# A minibinder against a bacterial receiver domain

A phenylalanine sits on a target helix among valine, threonine and leucine side chains, with acidic residues nearby. This site belongs to a bacterial response regulator receiver domain-containing protein, and the binder is a helical minibinder of 67 residues. All structures and binding effects here are computed predictions, and none comes from an experiment.

Target sequence: MRKRILIVEDNQQVAEAIVLSLEQAGYTTCVCADGTTAIEQLKSNTFHLVIIDLLLPFTSGMNVIKWSKTEFPTLPIIVLSSIIEENIVTHTFLMGAFDYISKPFKPSDLLQSINKALQQKN

Starting binder: PNAHRFIRDLVKEVRKATSEEEAEEVLESFREKWKEDRYEDGLSESRFEKAAELLLSYAKEMLREQQ

Here is the predicted structure of the unmutated complex.
């Protein structure tokens, strides 16, 4: 059974790069460009992991993280963002993020983080 | 070692604390670990202390709400 990953990223070129890397590694993907659509997807479909940028139109990625961890406590979330401020990084971990990867990113680092997150079943 | 992941581990341990004293003990333990290790993204003393201040404030708020 292939693992399904939600990618929340409003930059189309970045989203495409993530999709290519993940699908080559054997994951199925779903892309959305804002936090409201991300929440709708999480309500309607089953995902095994979420990759999310904090800088999203309309709703912050932080709000999506908080909502997701309330509704799906075991769903791992990896933040992939250009924000490097330590208070923001700390806050994402307080909200329950599994990992925080700075942009620009190495595909191998992202794939390693995904693999580790999916191994955390119990 | 990765500085973001060091902070992640610190957050996890602070969230387990059941008293302000316990949270401060966690923070001090991680401060000693930070001093012993070199982190590749340059986690400076001022950046560590900013995270620690935020986490202590968080712990105080959470523990107060439980009472």
């Amino acid at each position: 059974m292939r693992k399904r990953i939600l990618i929340v990223e409003d930059n189309q070129q970045v989203a495409e790069a993530i999709v290519l890397s993940l699908e080559q590694a054997g994951y199925t993907t779903c892309v959305c460009a804002d936090g409201t659509t991300a929440i709708e997807q999480l309500k309607s479909n089953t995902f095994h992991l979420v990759i999310i940028d904090l800088l999203l139109p309309f709703t912050s990625g932080m709000n999506v993280i908080k909502w997701s961890k309330t509704e799906f406590p075991t769903l791992p979330i990896i933040v992939l963002s250009s924000i490097i401020e330590e208070n923001i990084v700390t806050h994402t971990f307080l909200m329950g993020a599994f990992d925080y990867i700075s942009k620009p990113f190495k595909p191998s680092d992202l794939l390693q983080s995904i693999n580790k997150a999916l191994q955390q079943k119990n | 070692p990765n500085a973001h992941r060091f902070i992640r581990d610190l957050v996890k341990e602070v969230r387990k604390a059941t008293s302000e004293e316990e949270a401060e003990e966690v923070l001090e333990s991680f401060r000693e670990k930070w001093k012993e290790d070199r982190y590749e993204d340059g986690l400076s003393e001022s950046r560590f202390e900013k995270a620690a201040e935020l986490l202590l404030s968080y712990a105080k708020e959470m523990l107060r709400e439980q009472q």

In the starting model, binder helix 1 lies against target V89, T90, F93 and L94 and reaches D99 and Y100 on a neighboring strand. Binder helix 3 follows the target helix from E86 to L94. Each variant is made from, and compared with, the best design so far, called the baseline. Mutations always refer to the binder.

## The target helix around F93 and L94

With R15K, on helix 1, predicted affinity rises. The arginine hydrogen-bonds to the backbone of target L94. Lysine keeps that bond and also rests against the leucine, so its flexible hydrocarbon stem probably adds useful nonpolar contact. K15 enters the baseline.

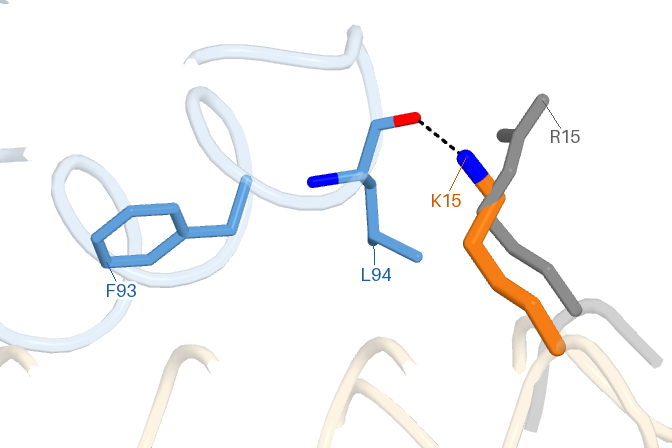
R15K beside target F93 and L94, with the old side chain in gray, the new one in orange and target residues in blue. Each close-up shows one of several predicted models, with close polar atoms joined by dashes; the text counts only contacts that most of the models share.

R8Y+R47K+L54G is computed to be strongly unfavorable. On helix 1, tyrosine at position 8 touches target F93 and F98 but gives up the arginine's salt bridge to D99 and hydrogen bond to the F98 backbone. On helix 3, K47 meets target E86 without the former salt bridge, and glycine loses the leucine's contacts with target N87 and T90. Several new contacts along helix 1 do not compensate, and any of the mutations could be responsible.

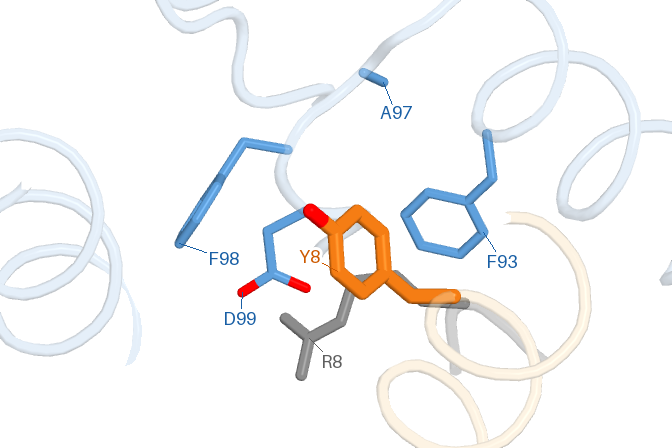
R8Y with target F93, A97, F98 and D99.

Y58L, on helix 3, is predicted to diminish binding greatly. The tyrosine lies against target L94, whereas the leucine variant cannot be placed reliably on the target. Both side chains can make hydrophobic contact, so the reach or broad face of the ring may be what matters. Y58 stays.

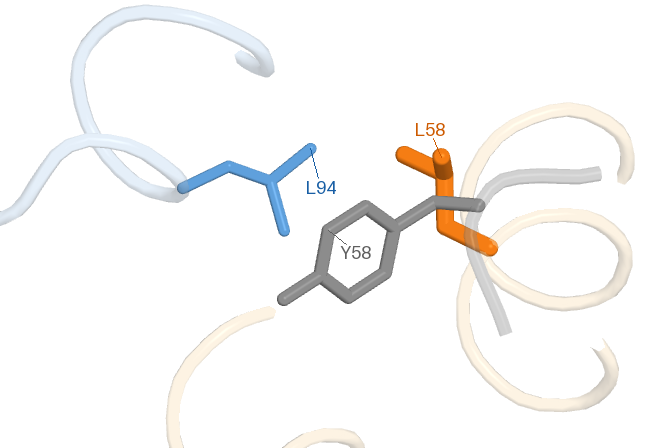
Y58L next to target L94.

## Helix 1 and its surroundings

R5A is expected to reduce affinity. Binder R5 forms salt bridges with target D99 and D109, while the short, uncharged alanine makes no lasting contact. Binder R8 also loses its hydrogen bond to the target F98 backbone. The likely cost is the loss of charge pairing with this acidic patch, and the baseline keeps R5.

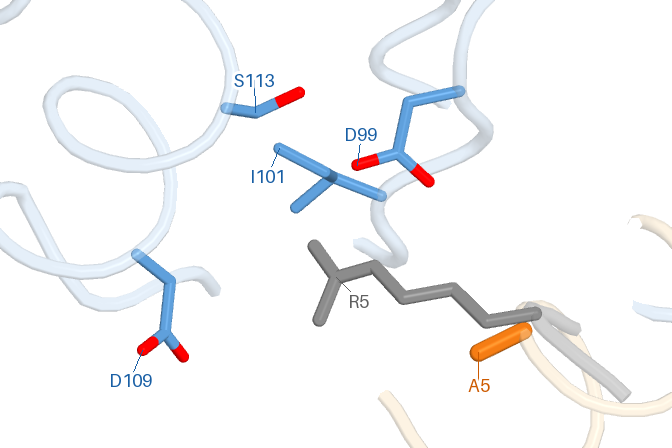
R5A with target D99, I101, D109 and S113.

Predicted affinity falls sharply with K15F. The lysine both touches target L94 and hydrogen-bonds to its backbone, but phenylalanine leaves the complex without a dependable model. Arginine and lysine can each donate a side-chain hydrogen bond and phenylalanine cannot, which suggests that this position needs a polar tip on a flexible stem.

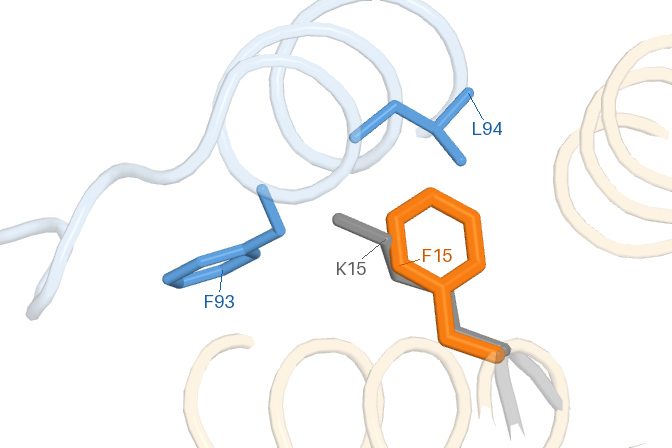
K15F beside target F93 and L94.

R5M+R47M+K50L is predicted to be highly deleterious. It removes the charges that pair binder R5 with target D99 and D109 and binder R47 with target E86. K50, on helix 3, only grazes target N87 beforehand. No trustworthy arrangement emerges for the variant. Losing so much positive charge may be costly, although the individual effects cannot be separated.

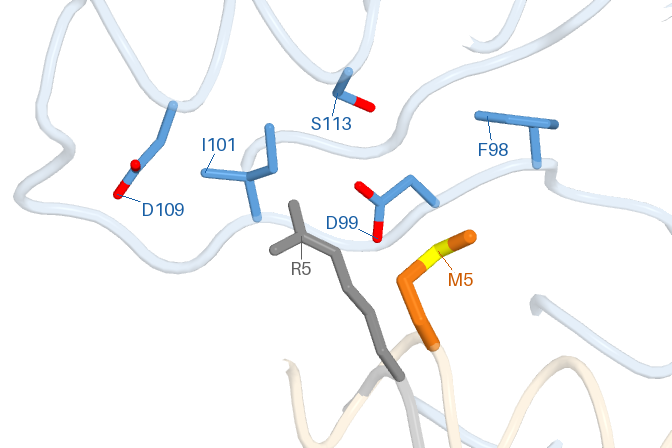
R5M with target F98, D99, I101, D109 and S113.

For H4D, the computed effect is strongly unfavorable. In the baseline, the histidine rests on target V89 and Y100 and hydrogen-bonds to S102. With aspartate, the binder's placement becomes uncertain. A carboxylate is costly to strip of water, and it plausibly suits these largely nonpolar neighbors poorly.

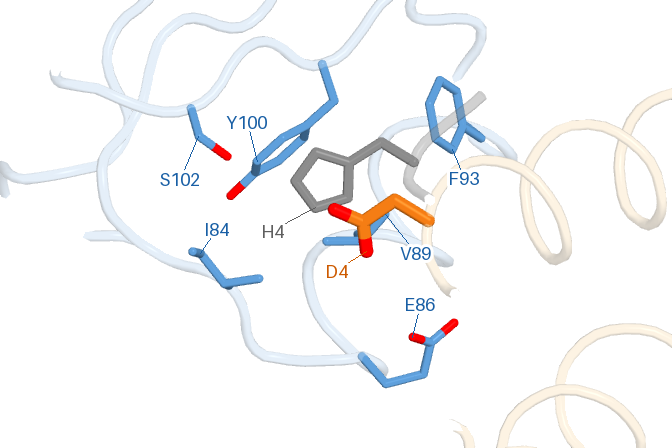
H4D among target I84, E86, V89, F93, Y100 and S102.

H4I+L54I+L55T is expected to enhance affinity. I4 gives up the hydrogen bond to target S102 but touches F93 as well as V89 and Y100. On helix 3, I54 adds target H91 to N87 and T90, while T55 only brushes T90 and L94, where leucine sat snugly. Binder I7 gains contact with target E86 and V89, although R5 loses its bridge to target D99 and R8 its bond to the F98 backbone.

A better nonpolar fit may outweigh those polar losses, but no single mutation can take the credit. All three are carried forward.

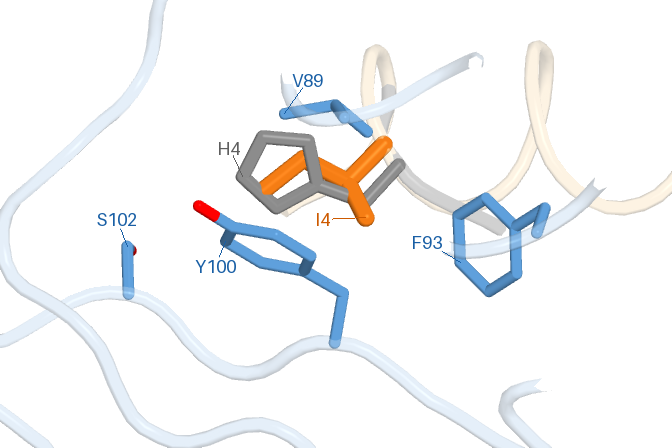
H4I with target V89, F93, Y100 and S102.

P1E+R8H+A51E brings a large fall in predicted affinity. In the baseline, the terminal P1 has no stable target contact, R8 lies on target F93 and pairs with D99, and A51 on helix 3 just reaches target T90. The variant gives no reliable complex to inspect. Replacing arginine with mostly neutral histidine while adding negative charges could be a poor match for a site bordered by acids.

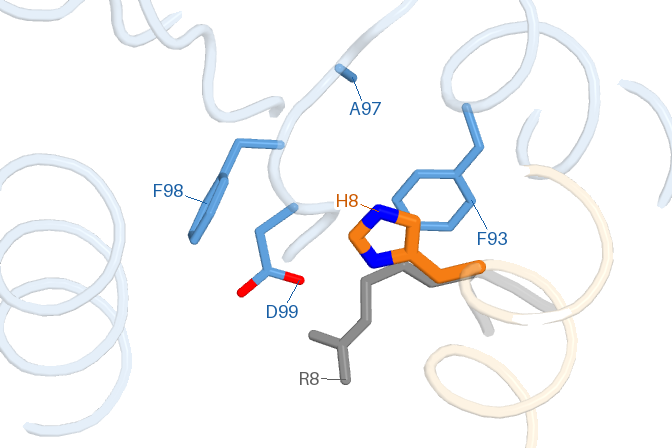
R8H beside target F93, A97, F98 and D99.

## The acidic borders at E86 and D99

R47K+A51H is predicted to be roughly neutral. Lysine stays against target E86 but loses the salt bridge, while the histidine meets E86 and hydrogen-bonds to target T90. Binder R5 regains its bridge to target D99, but I4 loses contact with target V89, and I7 with E86 and V89. Gains and losses appear to cancel, and neither mutation is kept.

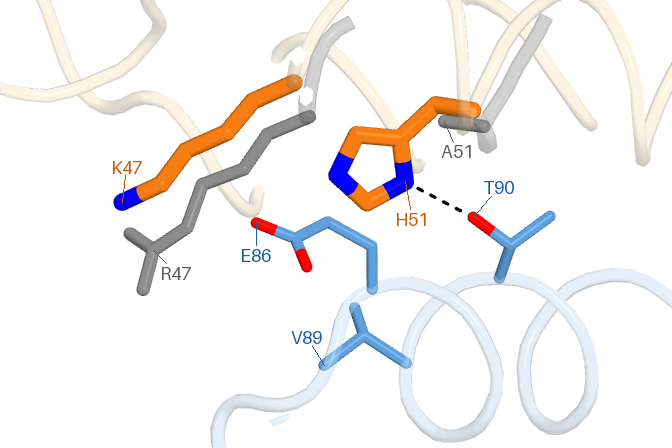
A51H and R47K with target E86, V89 and T90.

R47Q is predicted to boost binding. Glutamine remains against target E86 without the arginine's salt bridge, so the contacts do not explain the gain. In general, an exposed salt bridge can be worth little, because water competes for both charges and a long side chain must give up mobility. Q47 joins the baseline.

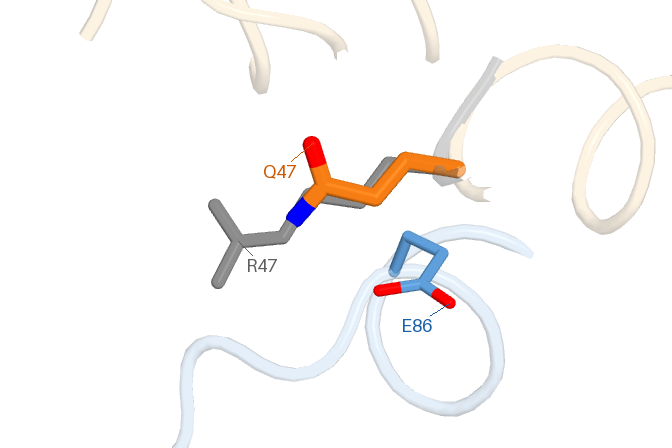
R47Q next to target E86.

R8D is expected to reduce affinity severely. Arginine covers target F93 and forms a salt bridge with D99, whereas the aspartate variant has no well-defined binding position. A reasonable inference is that aspartate is too short to cover the ring and also places a like charge near D99. This single mutation isolates a sensitivity that the earlier combinations could only suggest.

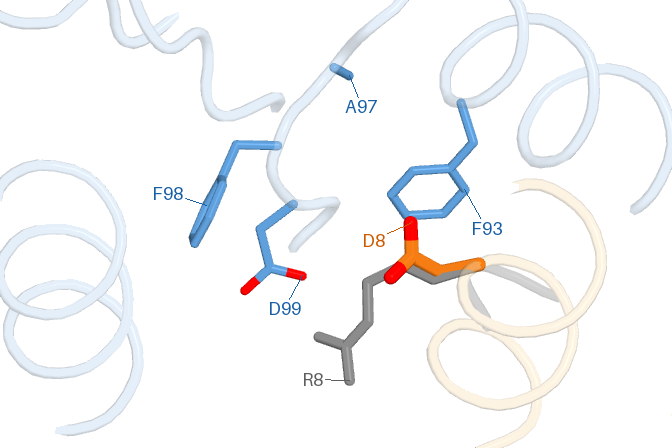
R8D, laid onto the earlier design's pose, with target F93, A97, F98 and D99.

L10M+K50S is computed to be favorable. Position 10, on helix 1, has no persistent target contact as either leucine or methionine. K50, which in the current baseline leans on target E86 and forms a salt bridge with it, gives way to a serine that hydrogen-bonds to target N87. The short polar group may fit this edge better, though methionine could also act within the binder. Both mutations are retained.

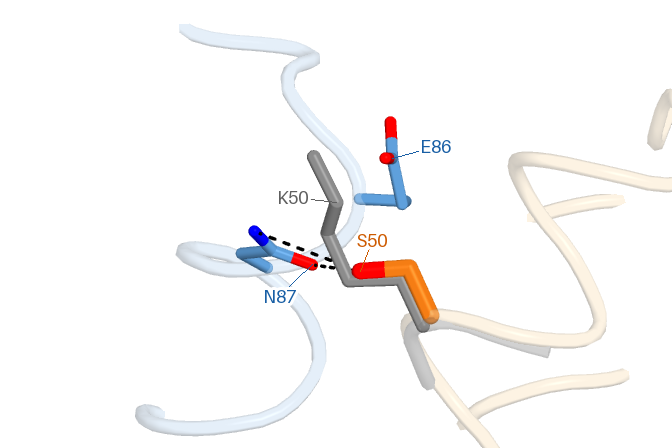
K50S with target E86 and N87.

## The surface from N87 to Y100

With R8Y+I54V, predicted affinity falls steeply. Tyrosine still touches target F93 but cannot form the salt bridge to D99. Valine, one carbon smaller than isoleucine, keeps target T90 and H91 but no longer reaches N87. Both variants containing Y8 also shrink position 54, so the cost cannot be assigned to the tyrosine alone.

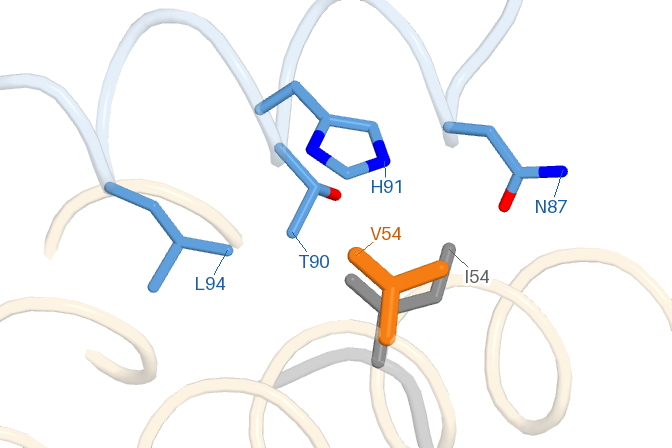
I54V among target N87, T90, H91 and L94.

A51L is predicted to be deleterious. Alanine only skims target N87 and T90, while leucine presses against E86 and N87. Binder K15 gains a hydrogen bond to the target F93 backbone, but Q47 loses target E86 and I54 loses target T90. Leucine seems to make its contacts at its neighbors' expense. Size may not be the whole reason, since histidine is tolerated here alongside R47K. A51 remains.

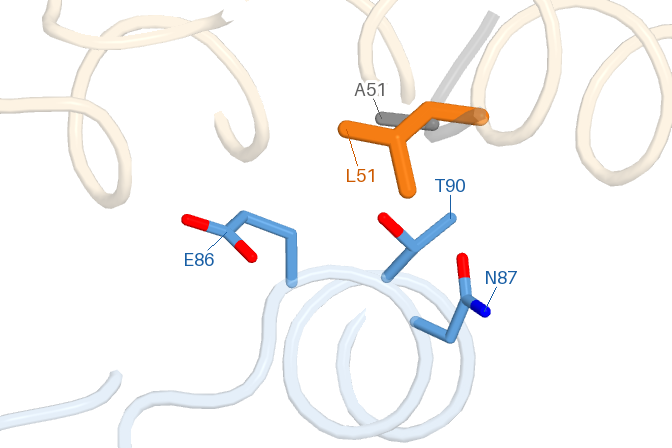
A51L beside target E86, N87 and T90.

I4Y is predicted to diminish binding. Tyrosine preserves the contacts with target V89 and Y100 but misses F93. Binder I7 also loses target V89, and S50 loses its hydrogen bond to target N87. Neither histidine nor tyrosine engages F93 from this position, which suggests that a branched aliphatic side chain fits better than these rings. The baseline keeps I4.

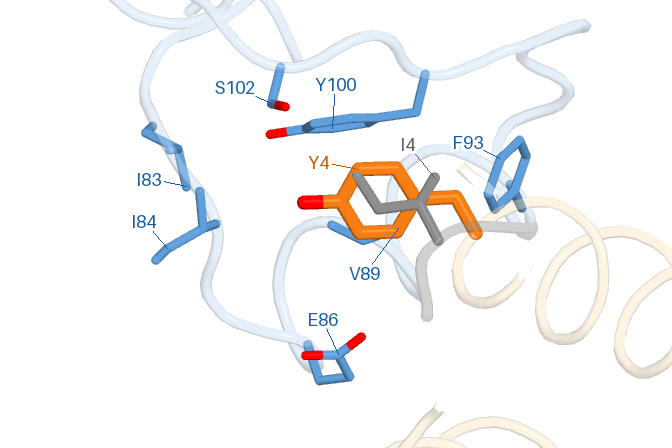
I4Y among target I83, I84, E86, V89, F93, Y100 and S102.

R8K+D41V leaves predicted affinity essentially unchanged. Lysine reproduces the arginine's contact with target F93 and its salt bridge to D99, and adds a hydrogen bond to the F98 backbone. Position 41, on helix 2, has no regular contact with the target in either form. The result fits a need for a long, positive side chain at position 8, but the baseline stays as it is.

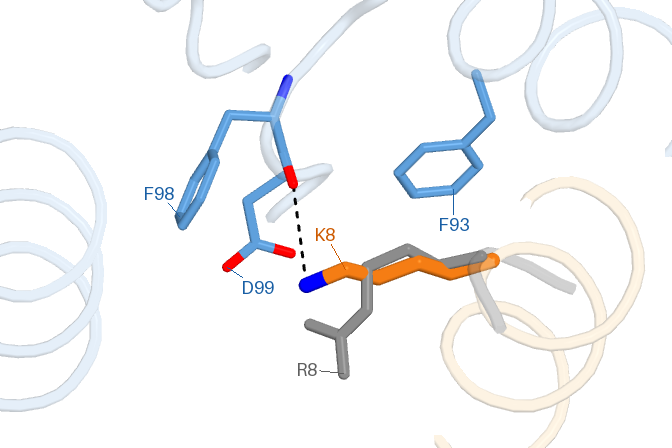
R8K with target F93, F98 and D99.

## The whole interface

The best design is H4I+L10M+R15K+R47Q+K50S+L54I+L55T. Its predicted affinity is far higher than that of the starting binder, and its interface is modelled with confidence.

Final binder: PNAIRFIRDMVKEVKKATSEEEAEEVLESFREKWKEDRYEDGLSESQFESAAEITLSYAKEMLREQQ

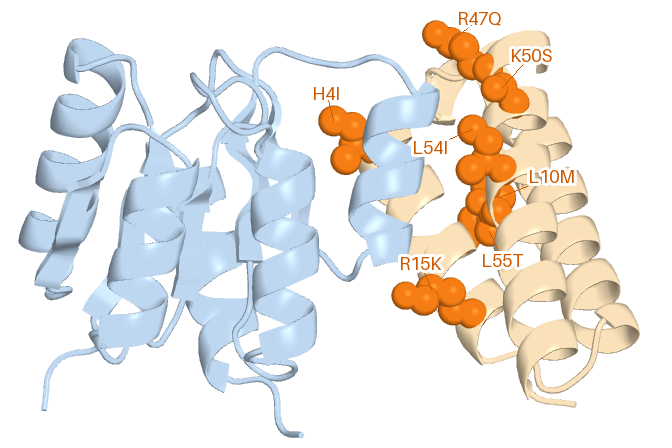
The final complex, with the target in pale blue, the binder in pale orange and the side chains that differ from the start as orange spheres.

The predictions favor a binder that covers the target's nonpolar stretch and offers polar groups at its borders. On helix 1, aliphatic I4, I7 and V11 together cover target V89, T90, F93, L94 and Y100. Position 8 does best with arginine or lysine, long enough to lie on target F93 and pair with D99. Position 15 favors lysine, which meets target L94 and bonds to its backbone. Arginine is preferred to alanine at position 5, although it is not among the final interface contacts.

On helix 3, the models favor tyrosine at 58 against target L94 and retain isoleucine at 54 against N87, T90 and H91. Near target E86 and N87, neutral polar Q47 and S50 serve well, so a target acid does not always call for an opposing charge. The evidence for S50 and I54 comes only from combined mutations.

The changes to avoid, according to these predictions, are aspartate at 4 or 8, tyrosine at 4, phenylalanine at 15, and leucine at 51 or 58. Combinations that strip positive charge from position 5 or 8 also fare badly. The favored pattern is close nonpolar packing around target F93 and L94, with a positive charge held beside D99.